# Mutating a minibinder against a Micromonospora HEAT repeat protein

The target is a HEAT repeat domain-containing protein from Micromonospora.

Target sequence: MRRHDPQAKEDGFHLLLPHAADHIDELIAEFAHERHDHGLRCWLLELIGEARSPQALPVLTEQLHSGDESLRSGAAKGLEQLDIKQARQELWKARASGLID

Starting binder sequence: NEEESEEEKEELVEEVLEIADEILEIFFKIILKLLKKIRKLKEELEEVEEGSEEAEEIKRKIKFYKRLFRIMVRLMDDTPKLVLAIIEAILNN

Predicted starting complex, target first:
């Protein structure tokens, strides 16, 4: 039994992943339609990132340029989770230009 | 014996994960339906006269569905934590 379960849950236990991935198109569409509810946008973007779907690359990359720090942070996390070559390149560019840490 | 006890624990963990998967899919479907309903209501609101009785009724429906949405999101976000706690309890017994 692991003694530090909360960390193990966040790093290796992805119960939401298959469901977010199966509904990724709808999640992206709802994010695009919601322009005003900050909490909803952050929640949707987090879920889009947890899906680890290449389809999310455009929206995550776009939100790296958001004027909102929470959306930029969520996008960076989502790109790190996706962890494909293109996502790593976008993170590097954003860090090099001072857009994110 | 210990082999049978460990197989029983593994079977129970698999059942918990299967049930959790079914529950999470239901929650996802409900949440997405609520979001679509809220979006359609917002579109309807744009088509009616501002300040009318129809507009105020639509606003009340939006507020109601947003409340249900927030409850469902909380339930969905908490489910993985609950499932992990249950699995730990099974494996530590």
């Amino acid at each position: 039994m692991r003694r530090h379960d909360p960390q193990a849950k966040e790093d290796g236990f992805h119960l939401l992943l298959p469901h977010a991935a199966d509904h990724i198109d709808e999640l992206i569409a709802e994010f695009a339609h919601e322009r005003h509810d900050h909490g909803l946008r952050c929640w949707l973007l987090e879920l889009i990132g947890e899906a680890r779907s290449p389809q999310a690359l455009p929206v995550l990359t776009e939100q790296l340029h958001s004027g909102d720090e929470s959306l930029r942070s969520g996008a960076a996390k989502g790109l790190e989770q996706l962890d494909i070559k293109q996502a790593r390149q976008e993170l590097w560019k954003a860090r090099a230009s001072g857009l994110i840490d | 014996n210990e082999e049978e006890s460990e197989e029983e624990k593994e079977e129970l963990v698999e059942e918990v994960l299967e049930i959790a998967d079914e529950i999470l899919e239901i929650f996802f479907k409900i949440i997405l339906k609520l979001l679509k309903k809220i979006r359609k209501l917002k579109e309807e609101l744009e088509e009616v006269e501002e300040g009318s009785e129809e507009a105020e009724e639509i606003k009340r429906k939006i507020k109601f569905y947003k409340r249900l949405f927030r409850i469902m999101v909380r339930l969905m976000d908490d489910t993985p934590k609950l499932v992990l706690a249950i699995i730990e309890a099974i494996l530590n017994n």

All structures here are computed, and calculation rather than measurement decides whether a mutation strengthens, weakens or maintains binding.

## 1. p.Val73Ile

The starting binder serves as the template, the best design so far. Its Val73, on helix 2, rests against target Trp43. Under p.Val73Ile, predicted affinity falls sharply.

Ile73 still meets Trp43, but the pose shifts, and binder Ile31 and Leu84 lose target Trp43 and Phe13, respectively. The extra methyl group may fit poorly here.

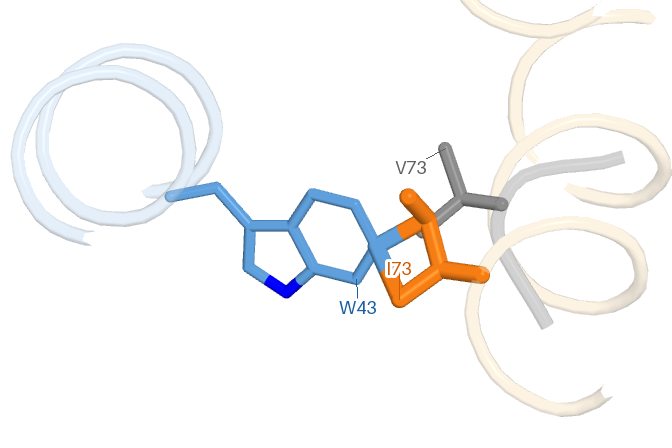
p.Val73Ile beside target Trp43, with the old side chain gray, the new one orange and target residues blue. Only one of the repeated predictions is pictured each time, with dashes for its possible hydrogen bonds; the description keeps to bonds found in a majority of the models.

## 2. p.Lys81Arg and p.Val83Pro

On helix 2, Lys81 has no lasting target contact, while Val83 lies against target Leu15. This design is predicted to bind far more weakly than the template.

Neither new residue holds the target, and binder Pro80 loses target Leu16. Proline disrupts helices, making it the likelier cause, though the mutations are not separated.

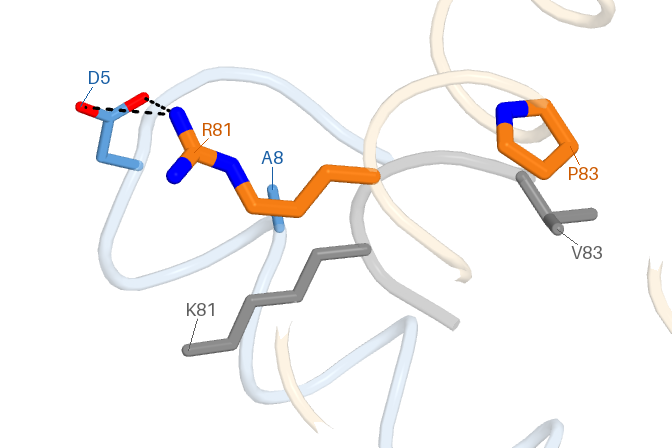
p.Val83Pro and p.Lys81Arg near target Asp5 and Ala8, with the old binder overlaid on the new pose.

## 3. p.Ile23Leu and p.Lys36Arg

On helix 1, Ile23 makes no steady contact, and Lys36 forms a salt bridge with target Glu26. One would expect this variant to bind about as tightly as the template.

Leu23 stays uninvolved and Arg36 keeps the bridge, so either positive side chain seems adequate.

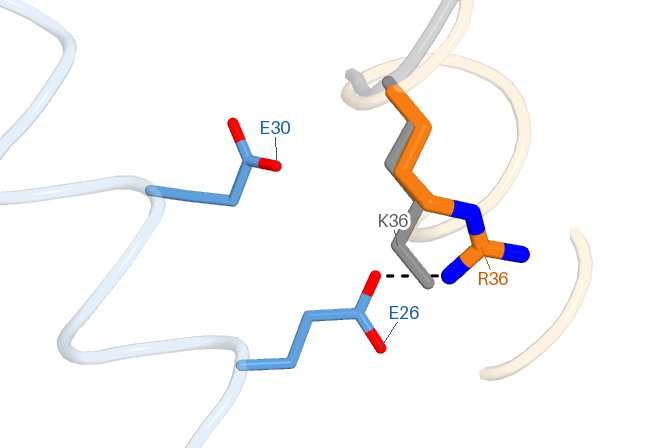
p.Lys36Arg with target Glu26 and Glu30.

## 4. p.Phe69Arg

Phe69, on helix 2, sits against target Leu40 and Trp43. In the p.Phe69Arg variant, modelled binding is stronger than in the template.

Arg69 trades those hydrophobic contacts for a salt bridge with Asp37 in a target loop. Pairing that charge probably outweighs the lost packing. This design becomes the template.

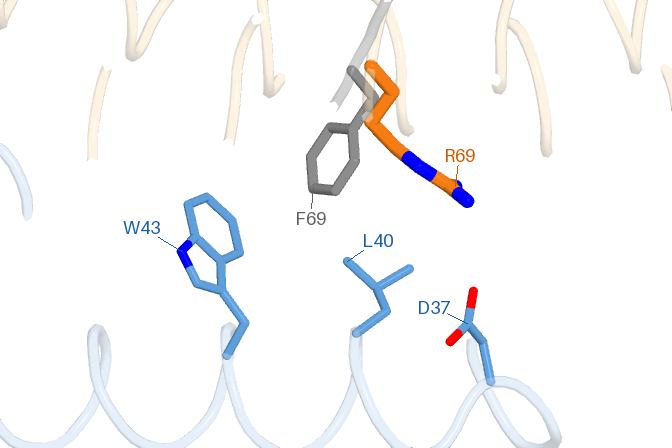
p.Phe69Arg with target Asp37, Leu40 and Trp43.

## 5. p.Asp21Glu

Asp21, on helix 1, makes side-chain and backbone hydrogen bonds with target His19. Under p.Asp21Glu, computed affinity drops steeply.

Glu21 only grazes target Pro18 and His19. The pose shifts, and binder Glu25 loses its hydrogen bonds to target His19 and His23. The charge is unchanged, so the longer side chain probably misplaces the bonding group.

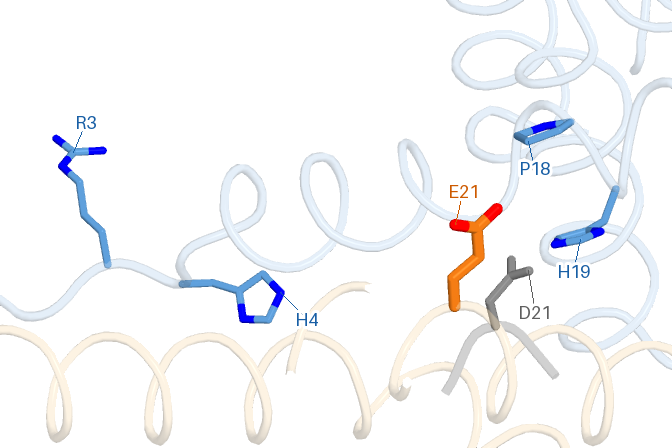
p.Asp21Glu with target Arg3, His4, Pro18 and His19.

## 6. p.Leu17Pro

Leu17, on helix 1, just brushes target Leu15. The proline design is predicted to bind much more weakly than the template.

Pro17 has no stable contact, the binder moves, and its Leu24 and Phe28 lose target His19 and Ala20, respectively. Helix distortion is plausible, though leucine itself may also matter.

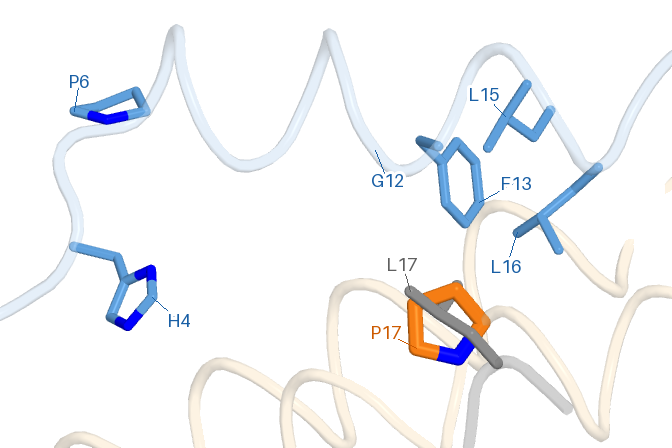
p.Leu17Pro near target Phe13, Leu15 and Leu16.

## 7. p.Phe28Leu and p.Ile31Trp

On helix 1, Phe28 nestles among target His19, Ala20, His23 and Leu47, while Ile31 touches target Trp43. One would expect this variant to bind far less tightly than the template.

Leu28 keeps only the histidines. Trp31 reaches target Leu40, Trp43, Leu44 and Leu47, but the pose changes and binder Asp77 loses its hydrogen bond to Trp43. Underfilling one site, overfilling the other, or both could be responsible.

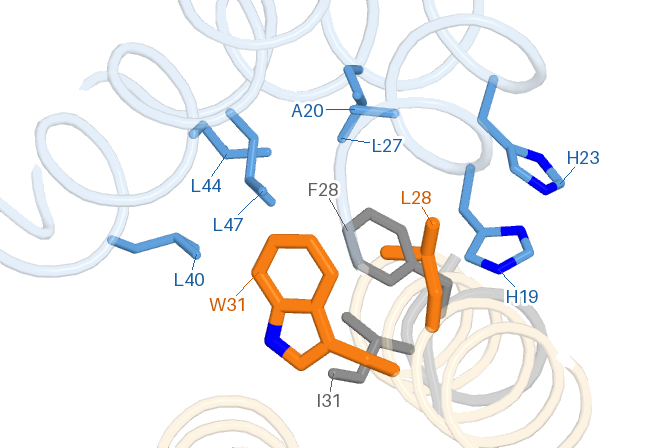
p.Phe28Leu and p.Ile31Trp with target His19, Ala20, His23, Leu40, Leu44 and Leu47.

## 8. p.Val73Ala and p.Glu88Asp

Val73 contacts target Trp43, whereas Glu88, also on helix 2, has no steady partner. In this variant, predicted binding is about as strong as in the template.

Ala73 still reaches Trp43, and Asp88 remains free. A small side chain apparently suffices at position 73.

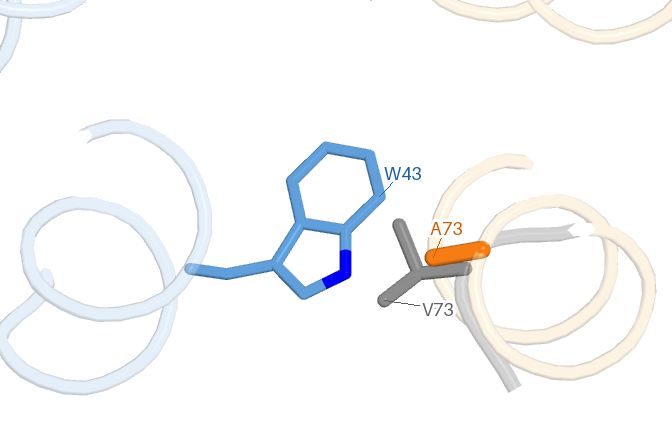
p.Val73Ala beside target Trp43.

## 9. p.Phe28Tyr and p.Leu35Phe

Phe28 occupies its site beside target His19 and His23, and Leu35, further along helix 1, touches target Glu30 and Leu40. Under these mutations, predicted affinity goes down.

Tyr28 adds target Leu27, and Phe35 adds target Trp43 and Leu44. However, binder Lys42 and Arg69 lose their salt bridges to target Glu34 and Asp37. The added bulk may cost more in charge pairing than it gains in packing.

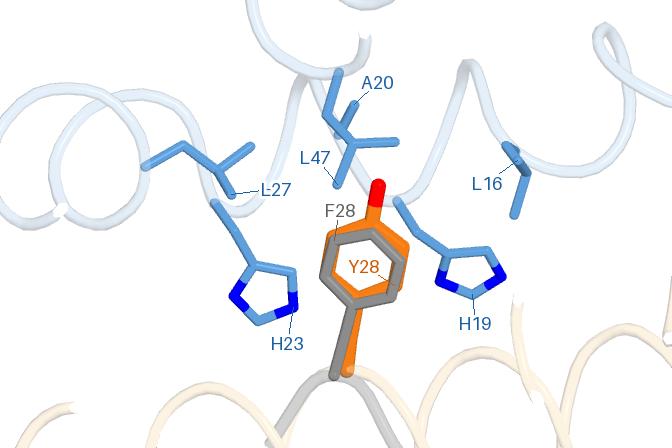
p.Phe28Tyr with target His19, Ala20, His23, Leu27 and Leu47.

## 10. p.Leu24Gln

Leu24, on helix 1, fits against target Leu15, Leu16 and His19. The glutamine design is computed to bind far more weakly than the template.

Gln24 touches only Leu16, hydrogen bonding to its backbone, and binder Val83 loses target Leu15. A polar amide seems a poor substitute on this greasy patch.

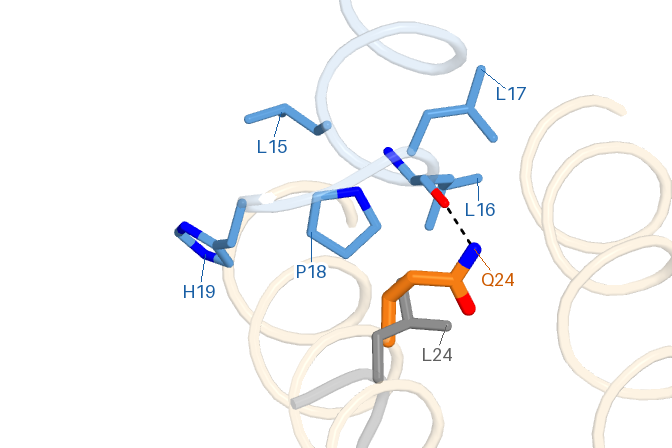
p.Leu24Gln with target Leu15, Leu16 and His19.

## 11. p.Leu17Asn and p.Leu35Met

Leu17 lightly touches target Leu15, and Leu35 meets target Glu30 and Leu40. One would expect this variant to bind much less tightly than the template.

Asn17 loses its contact, while Met35 extends to target Trp43 and Leu44. These contacts hardly explain the drop. Asparagine, like proline, favors helices less than leucine does, but Met35 may contribute too.

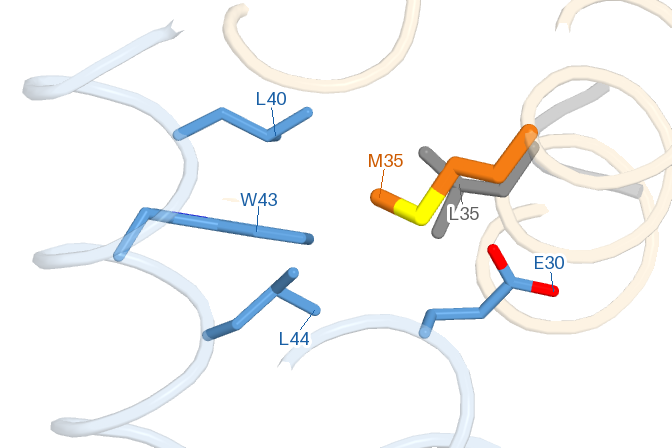
p.Leu35Met with target Glu30, Leu40, Trp43 and Leu44.

## 12. p.Glu14Asn

Glu14, early in helix 1, has no persistent target contact. With p.Glu14Asn, modelled binding is about as strong as in the template.

Asn14 gains a hydrogen bond to target His4, perhaps worth little because water competes for such peripheral groups.

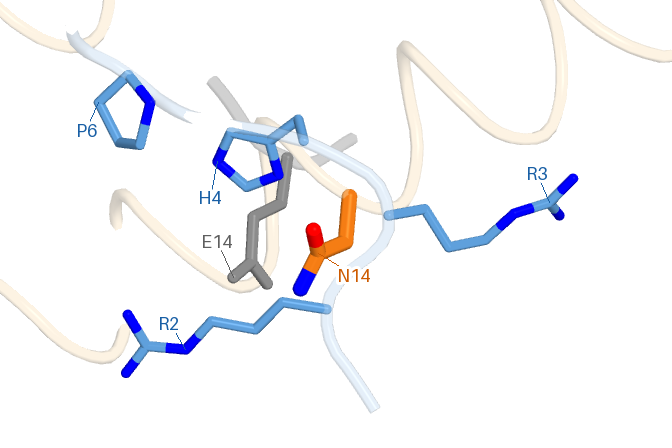
p.Glu14Asn with target Arg2, Arg3, His4 and Pro6.

## 13. p.Glu14Asp

The template still carries the unpaired Glu14. Under p.Glu14Asp, predicted affinity holds roughly steady.

Asp14 touches and hydrogen bonds to target His4. Charged or neutral, a partner for this histidine seems to add little.

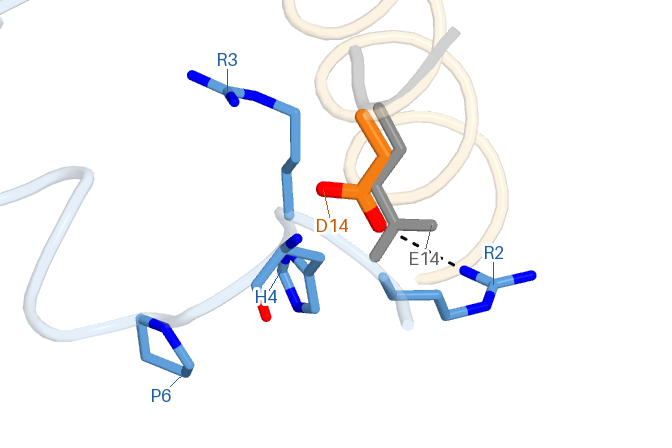
p.Glu14Asp with target Arg2, Arg3, His4 and Pro6.

## 14. p.Glu10Lys and p.Val73Tyr

Glu10, on helix 1, has no regular target contact, and Val73 leans on target Trp43. This design is predicted to bind more weakly than the template.

Lys10 finds no partner. Tyr73 keeps Trp43, but binder Asp77 loses its hydrogen bond to that ring, and binder Met76 loses target Leu47. Crowding would fit the isoleucine and alanine results, although size alone cannot explain isoleucine's larger penalty, and Lys10 may play a part.

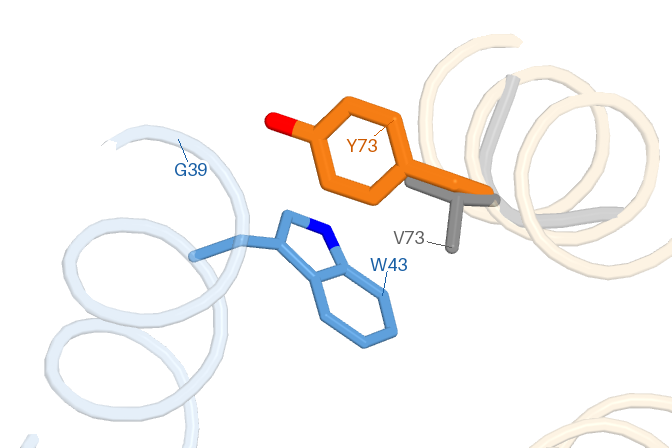
p.Val73Tyr with target Gly39 and Trp43.

## 15. p.Asp21His and p.Leu84Met

Asp21 hydrogen bonds to target His19, while Leu84, on helix 2, now only skims target Lys9. One would expect this variant to bind more tightly than the template.

His21 keeps a hydrogen bond to His19 and packs against both it and target Leu15. Met84 settles against target Glu10, Gly12 and His14. Either improved fit could explain the gain, and both mutations enter the template.

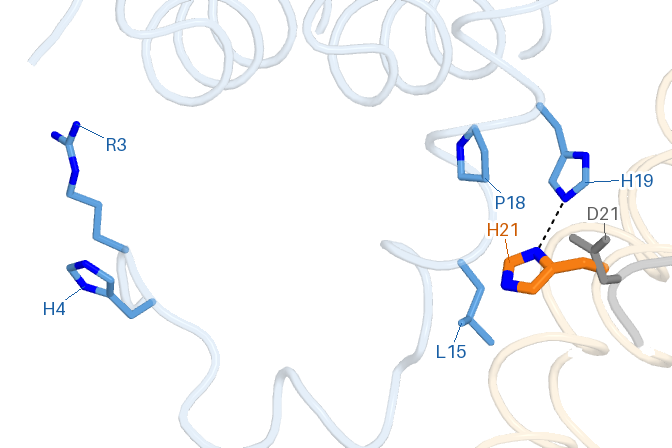
p.Asp21His with target Leu15, Pro18 and His19.

## 16. p.Glu88Tyr

Glu88 still has no steady hold on the target. In the p.Glu88Tyr variant, computed binding is about as strong as in the template.

Tyr88 makes no lasting contact either, suggesting that this position lies outside the interface.

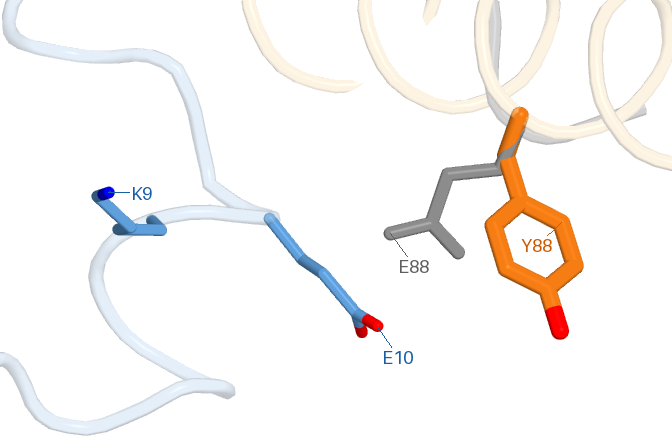
p.Glu88Tyr near target Lys9 and Glu10.

## 17. p.His21Leu

His21 touches target Leu15 and both packs against and hydrogen bonds to target His19. Under p.His21Leu, predicted affinity plunges.

Leu21 retains Leu15 and a backbone hydrogen bond to His19, but its side chain cannot hydrogen bond. Binder Leu24 also loses His19, and binder Glu25 its hydrogen bond to target His23. As with glutamate, losing the side-chain bond probably unsettles the neighbors.

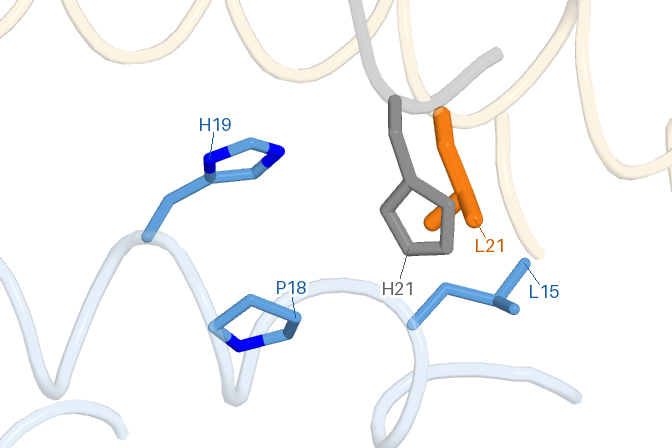
p.His21Leu with target Leu15, Pro18 and His19.

## What this target wants

The best predicted binder is design 15, which carries p.Asp21His, p.Phe69Arg and p.Leu84Met.

Final binder sequence: NEEESEEEKEELVEEVLEIAHEILEIFFKIILKLLKKIRKLKEELEEVEEGSEEAEEIKRKIKFYKRLRRIMVRLMDDTPKLVMAIIEAILNN

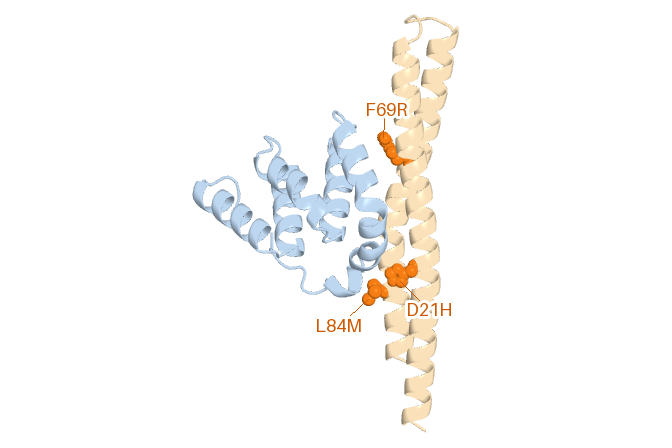
The final complex, with the target pale blue, the binder pale orange and side chains changed from the start as orange spheres.

The predictions favor a hydrophobic center: binder Leu24 and Val83 against target Leu15, Phe28 between the target's His19 region and Leu47, Leu35 on target Leu40, and Ile31, Met76 and valine or alanine at 73 around target Trp43.

At binder position 21 they favor a side chain able to hydrogen bond to target His19, with the best result coming from histidine alongside Met84. Binder Glu25 supports this by bonding to target His19 and His23. Positive binder residues at 36, 39, 42 and 69 pair with target Glu26, Glu30, Glu34 and Asp37, respectively. Positions 14 and 88 appear tolerant.

The predictions disfavor proline at 17 or 83, glutamine at 24, glutamate or leucine at 21, and isoleucine at 73. Designs with bulkier residues at 28, 31, 35 or 73, or with Asn17, also fare worse, though most carry a second mutation. Extra contacts seem to help little when they displace existing hydrogen bonds and salt bridges.